Tuning a minibinder against a ModE family regulator

The target is a putative ModE family transcriptional regulator from Verrucomicrobiota, or possibly one domain of it.

Target sequence: MGPGKAELLEQLQKTGSIADAAQNLGMSYMRAWKLIKTMEECFKEPLVLATRGGSKGGGAGLSAAGEKVLRLYRELEAKSLKASAKTWAQMVKFLAD

Starting minibinder: NKKLKKEQIKILKELLKLAAKLSPDFFDEETIEIMVKDFKGMTLEQIIEFLKEIIEFVKENSDDDEETRKIIEEALKLYEELEEEAEEEEQ

In silico complex, binder last:
Amino acid sequence: MGPGKAELLEQLQKTGSIADAAQNLGMSYMRAWKLIKTMEECFKEPLVLATRGGSKGGGAGLSAAGEKVLRLYRELEAKSLKASAKTWAQMVKFLAD
Amino acid sequence: NKKLKKEQIKILKELLKLAAKLSPDFFDEETIEIMVKDFKGMTLEQIIEFLKEIIEFVKENSDDDEETRKIIEEALKLYEELEEEAEEEEQ
């Protein structure tokens, strides 16, 4: 699960449209679908489902699994950044100017 | 925002049916349902790029039969029509 894949799921959650998500991220519509299919193979569950469409005219949303994957990735990312910041602060202090 | 005509959507659906025969795991029923819904919200650029990619995929992987050639020919005409429309918008 890389940053581009999480960004795609987040954009889909926000827009309700894979087309809009792809456009917002500057990737082709087919590239977006390839990323989705790769994630679904990894998790062995559908991550996107057809919906009635949102106010923006899209027809897709995250499945329950897709929402969980996005949430867990954002938690992992946040914990990694927090751990890195603490270690970096210790390194800077050790350099002692 | 590009709004496709019913006839143009039909051409895209027929092309997607061919793609589904060639790669049913990727172009499954749920995926195609979402793609068809997305057509009404796609930009002209997105439609052109998508159409190009699907045409190339189908051409490279299909048997050369009359029905397949007819579907590809219709899709190519649509592609050319949309490219001309995009060029006019740039002027």

All structures and effects on binding described here are computer predictions, not measurements.

What happens when the binder takes D38N in helix 2 and F50T in helix 3? Predicted binding is much weaker. D38 originally lies against target A19 and hydrogen-bonds to target Y29, while F50 covers target Y29 and M30. The variant cannot be placed reliably, and either the lost charge or the lost ring could be responsible. The starting design remains the template, the best so far and the basis for further substitutions.

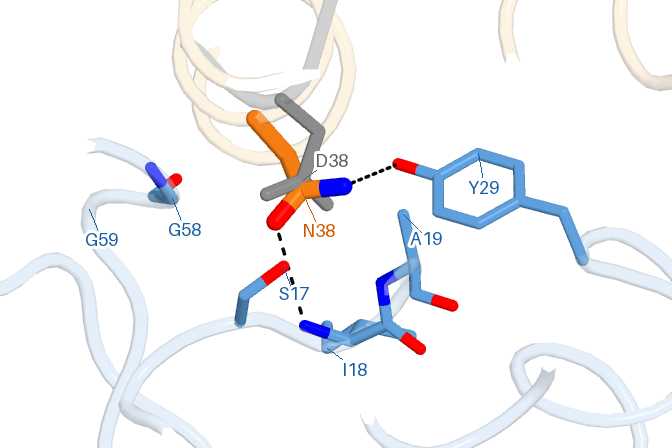
D38N is shown near target I18, A19 and Y29, with the old side chain gray, the new one orange and target residues blue. These views use one predicted model apiece and draw its polar contacts as dashes; only those that persist from model to model count as bonds in the text.

How does helix 2 respond to K37L with D38Y? Predicted binding is greatly reduced. Binder K37 trades its hydrogen bond to the backbone of target T51 for a leucine contact with target R52. The tyrosine leaves target A19 and Y29 for I18, W33 and the L49 backbone. The binder shifts and loses the salt bridge from its D28 to target K37, suggesting that the new side chains do not fit the original arrangement.

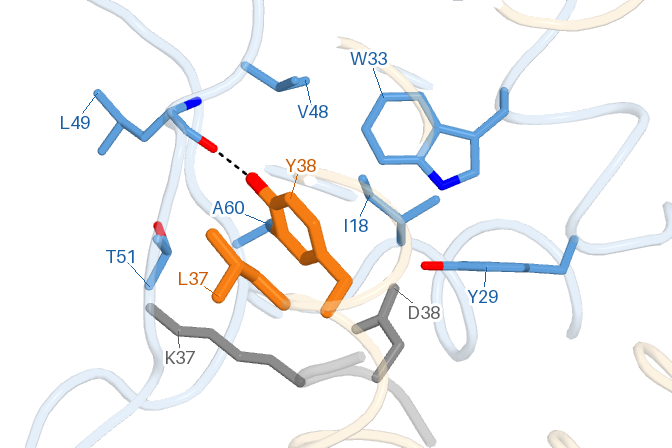
D38Y and K37L are shown with target I18, Y29, W33, L49 and T51.

What if K37S is paired with M35Y in the same helix? This design also has far weaker predicted binding. Serine hydrogen-bonds to the backbone of target T51 and G59, but the tyrosine keeps only target W33, where methionine also touches Y29. Binder F26 loses its hold on target W33 and K37, which may outweigh the added hydrogen bonds.

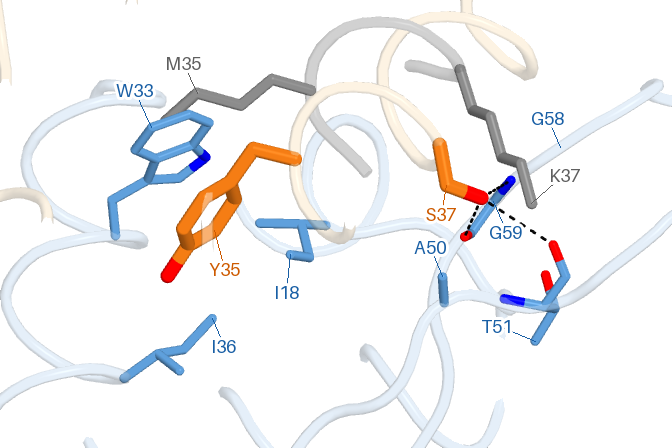
K37S and M35Y appear beside target W33, T51 and G59.

What comes of F39L in helix 2 and F57Y in helix 3? Predicted binding is improved, and this design becomes the template. Neither position has a lasting contact with the target before or after. Binder F27 and M35 both gain contact with target M30, so the effect may be an indirect adjustment of the binder's packing, with neither substitution creditable alone.

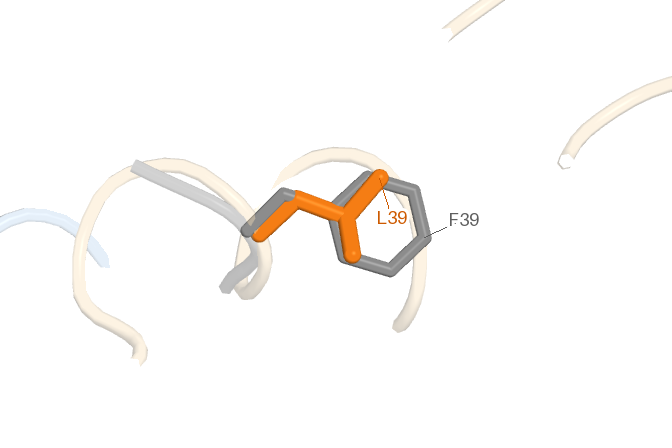
F39L is shown, with no target residue near enough to draw.

How does the new template take E30R in helix 2 and M42L in the following loop? Predicted binding is essentially unchanged. E30 rests on target L49 and A50, whereas arginine bonds to the target V48 backbone and forms a salt bridge with target E40, though near the like charge of target K37. Leucine keeps methionine's contact with target Y29 and adds A19, which binder D38 loses. Gains and losses may cancel, and neither substitution is kept.

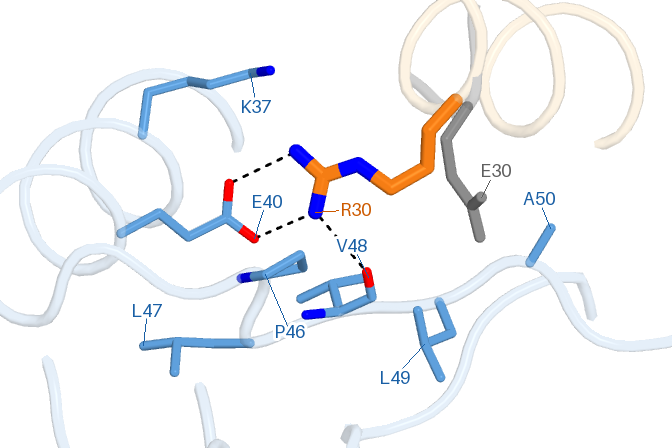
E30R is shown among target K37, E40, V48 and A50.

What about E30A and E33M, both in helix 2? Again predicted binding is about the same, and the template stays. Alanine gives up the contacts with target L49 and A50, including a hydrogen bond to the A50 backbone, while position 33 only grazes A50 with either side chain. Neither glutamate seems essential here.

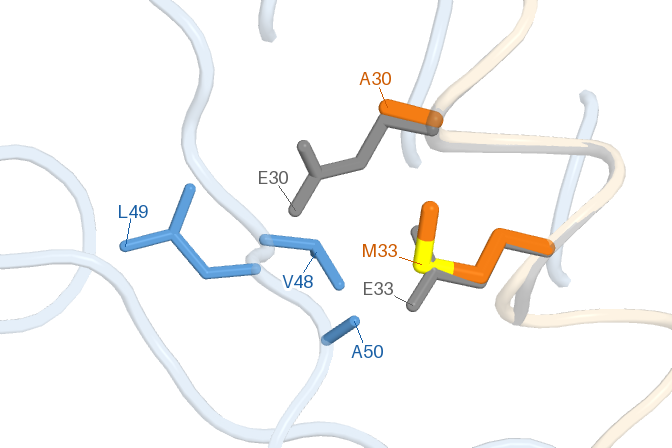
E30A and E33M appear beside target V48, L49 and A50.

How does M42L fare alongside D38Q? Predicted binding is sharply reduced. The longer, neutral glutamine reaches the backbone of target I18 and G58 but lacks aspartate's hydrogen bond to Y29, and binder E30 comes away from target L49 and A50. Leucine touches target A19 and Y29 just as it does in the tolerated pairing with E30R, so D38Q is the likelier cause.

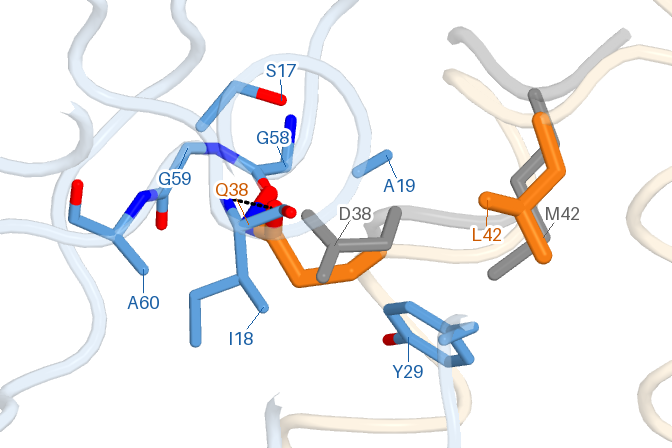
D38Q and M42L are shown with target I18, A19, Y29 and G58.

What do M35I and D38K do to helix 2? They make predicted binding much weaker, and no dependable complex emerges. In the template, M35 lies against target Y29, M30 and W33. A branched isoleucine may fit that surface poorly, while lysine reverses the charge and lengthens the side chain beside target A19 and Y29.

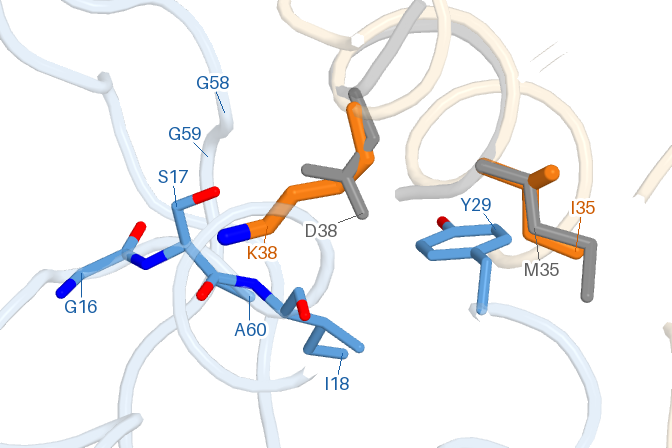
D38K and M35I are overlaid on the template's pose near target I18 and Y29.

What if D38T accompanies D28Y, in the loop before helix 2? The result is far weaker predicted binding, with the binder's placement uncertain. Tyrosine cannot replace the salt bridge from D28 to target K37, and threonine may not reproduce the hydrogen bond from D38 to target Y29. Either loss could matter.

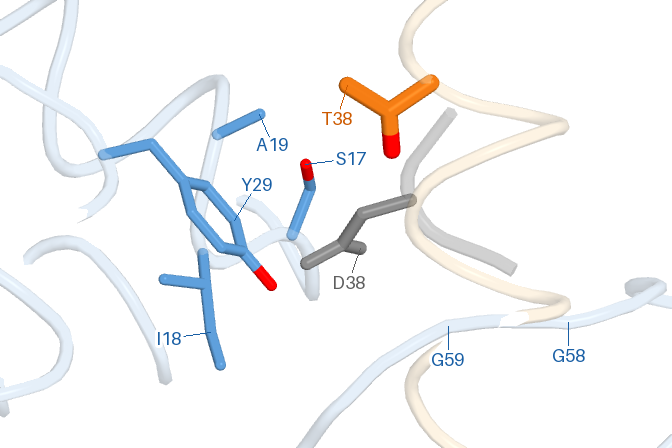
D38T appears near target I18, A19 and Y29.

How does F26I, in that same loop, combine with E30K? Predicted binding is reduced. The F26 ring spreads across target M30, W33, K34 and K37, whereas isoleucine merely brushes M30 and K37. Lysine exchanges target L49 and A50 for E40 and the V48 backbone, much as the tolerated arginine does, which points toward the missing ring as the problem.

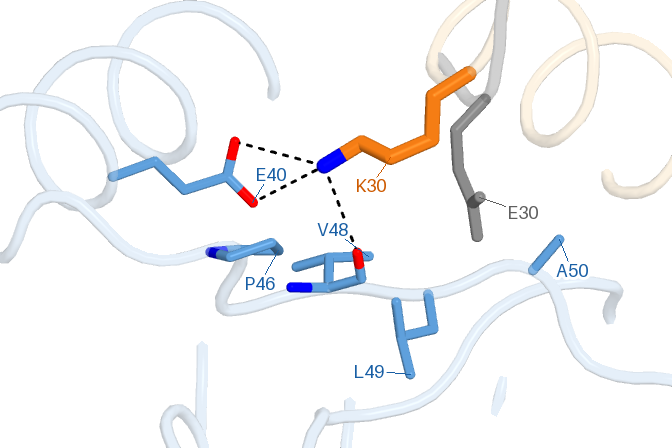
E30K is shown with target E40, V48, L49 and A50.

What follows from F27V in that loop and E53V in helix 3? Predicted binding is greatly reduced. Both original side chains touch target M30, and short, branched valines may fail to reach it. The modelled complex is too uncertain to confirm this.

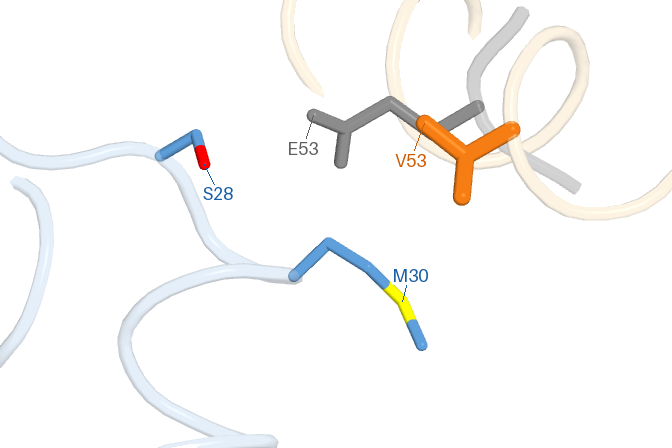
E53V appears beside target S28 and M30.

What is the effect of E30W with D38V? Much weaker binding is predicted, without a trustworthy placement. Position 30 accepts alanine and arginine in other designs, although tryptophan is bulkier. Valine's side chain cannot hydrogen-bond to target Y29 as aspartate does, making it the stronger suspect.

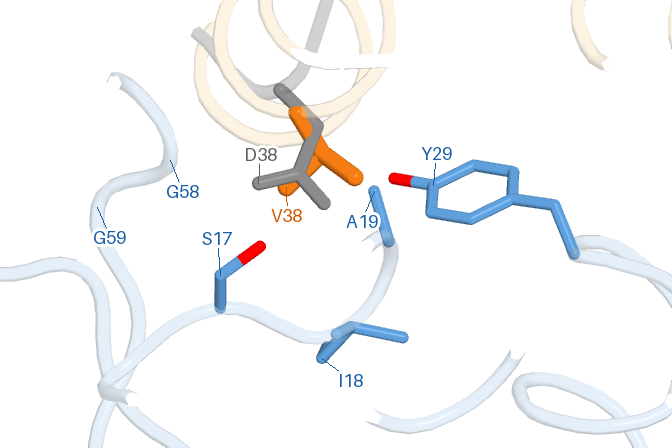
D38V is overlaid on the template's pose near target A19 and Y29.

And F27K with D38L? Predicted binding is again far weaker, and the binder finds no convincing position. Lysine replaces a ring touching target M30 with a charged chain, while leucine removes a polar partner of target Y29. Both plausibly mismatch the local chemistry.

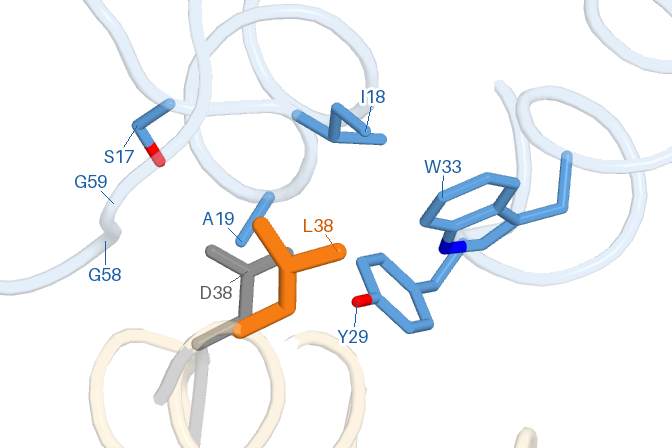
D38L is overlaid on the template's pose near target A19, Y29 and W33.

What happens when E30R joins K37Q in helix 2? Predicted binding is stronger, and this design becomes the template. Arginine again pairs with target E40 and bonds to the V48 backbone. Glutamine drops lysine's hydrogen bond to target T51, lies against target A50 and R52, and makes a backbone-to-backbone hydrogen bond with target G59. Binder D38 also gains a bond to the target I18 backbone. Removing a positive charge near target R52 may help, but K37Q is never tested alone.

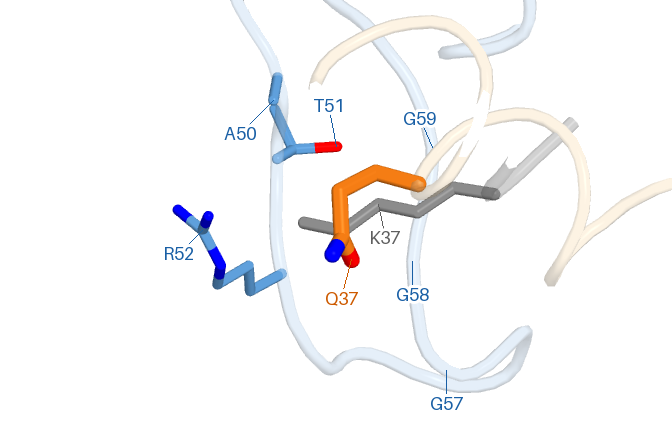
K37Q is shown with target A50, T51, R52 and G59.

How does this template respond to D38G and E53D? Predicted binding is weaker. In the template, D38 hydrogen-bonds to target Y29 and the backbone of I18 and A19, whereas glycine only skims target G58. Binder E53 bonds to target S28 and the backbone of Y29 and M30, but the shorter aspartate retains just a contact with M30. Both original carboxylates sit at the starts of target helices, where exposed backbone NH groups probably favor a negative charge.

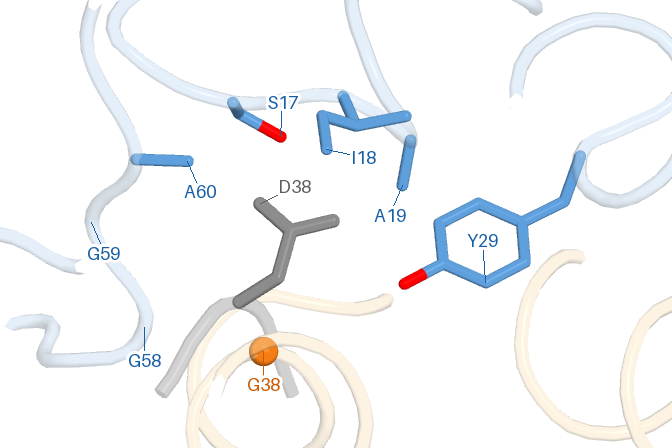
D38G appears among target I18, A19, Y29 and G58.

What of F27L together with D38E? This pair reduces predicted binding. Leucine scarcely reaches target M30, which phenylalanine rests against. Glutamate preserves the hydrogen bonds to target I18, A19 and Y29 but also presses on G59 and A60. Binder Q37 loses its bond to target G59, and binder E33 its salt bridge to target R52, so the extra length may disturb its neighbors.

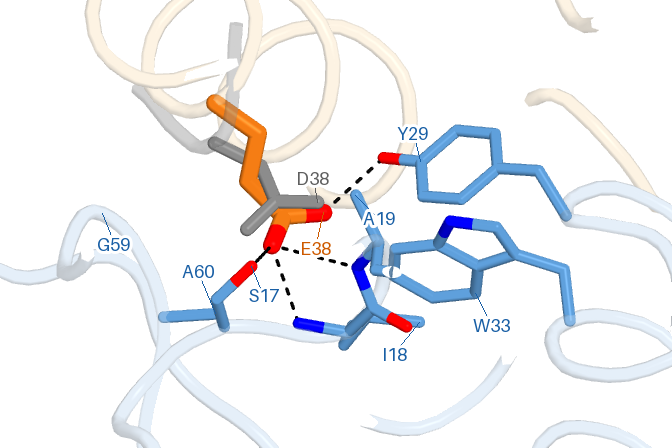
D38E is shown with target I18, A19, Y29, G59 and A60.

The best design overall carries E30R, K37Q, F39L and F57Y, and its predicted binding is much stronger than that of the starting design.

Its sequence is: NKKLKKEQIKILKELLKLAAKLSPDFFDERTIEIMVQDLKGMTLEQIIEFLKEIIEYVKENSDDDEETRKIIEEALKLYEELEEEAEEEEQ

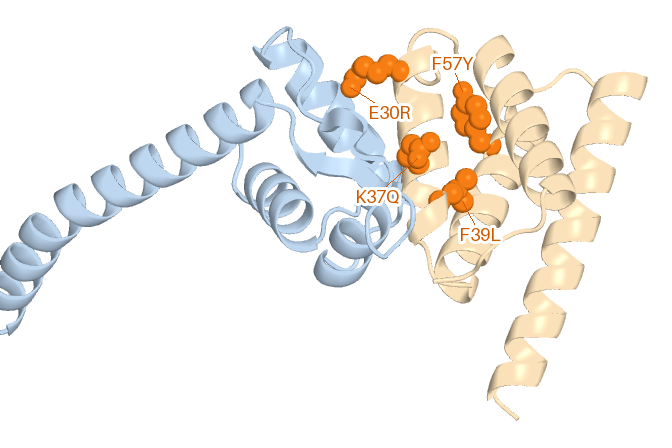
The whole final complex shows the target in pale blue, the binder in pale orange and the substituted side chains as orange spheres.

The predictions favor a binder with aspartate at 38, meeting target Y29 and the I18 and A19 backbone, and glutamate at 53, reaching the target Y29 and M30 backbone. Every design that replaces D38 has weaker predicted binding, although each carries a second substitution. The target surface around Y29, M30 and W33 appears to suit aromatic and other nonpolar side chains, supplied by binder F26, F27, I34, M35 and F50, with binder D28 pairing with target K37 nearby.

Binder position 30 is more permissive, and arginine there is favored together with glutamine at 37, as is the L39 and Y57 pair away from direct contact. The predictions argue against changing the charge or length of binder D38, shortening E53, or replacing M35 or the phenylalanines that face the target.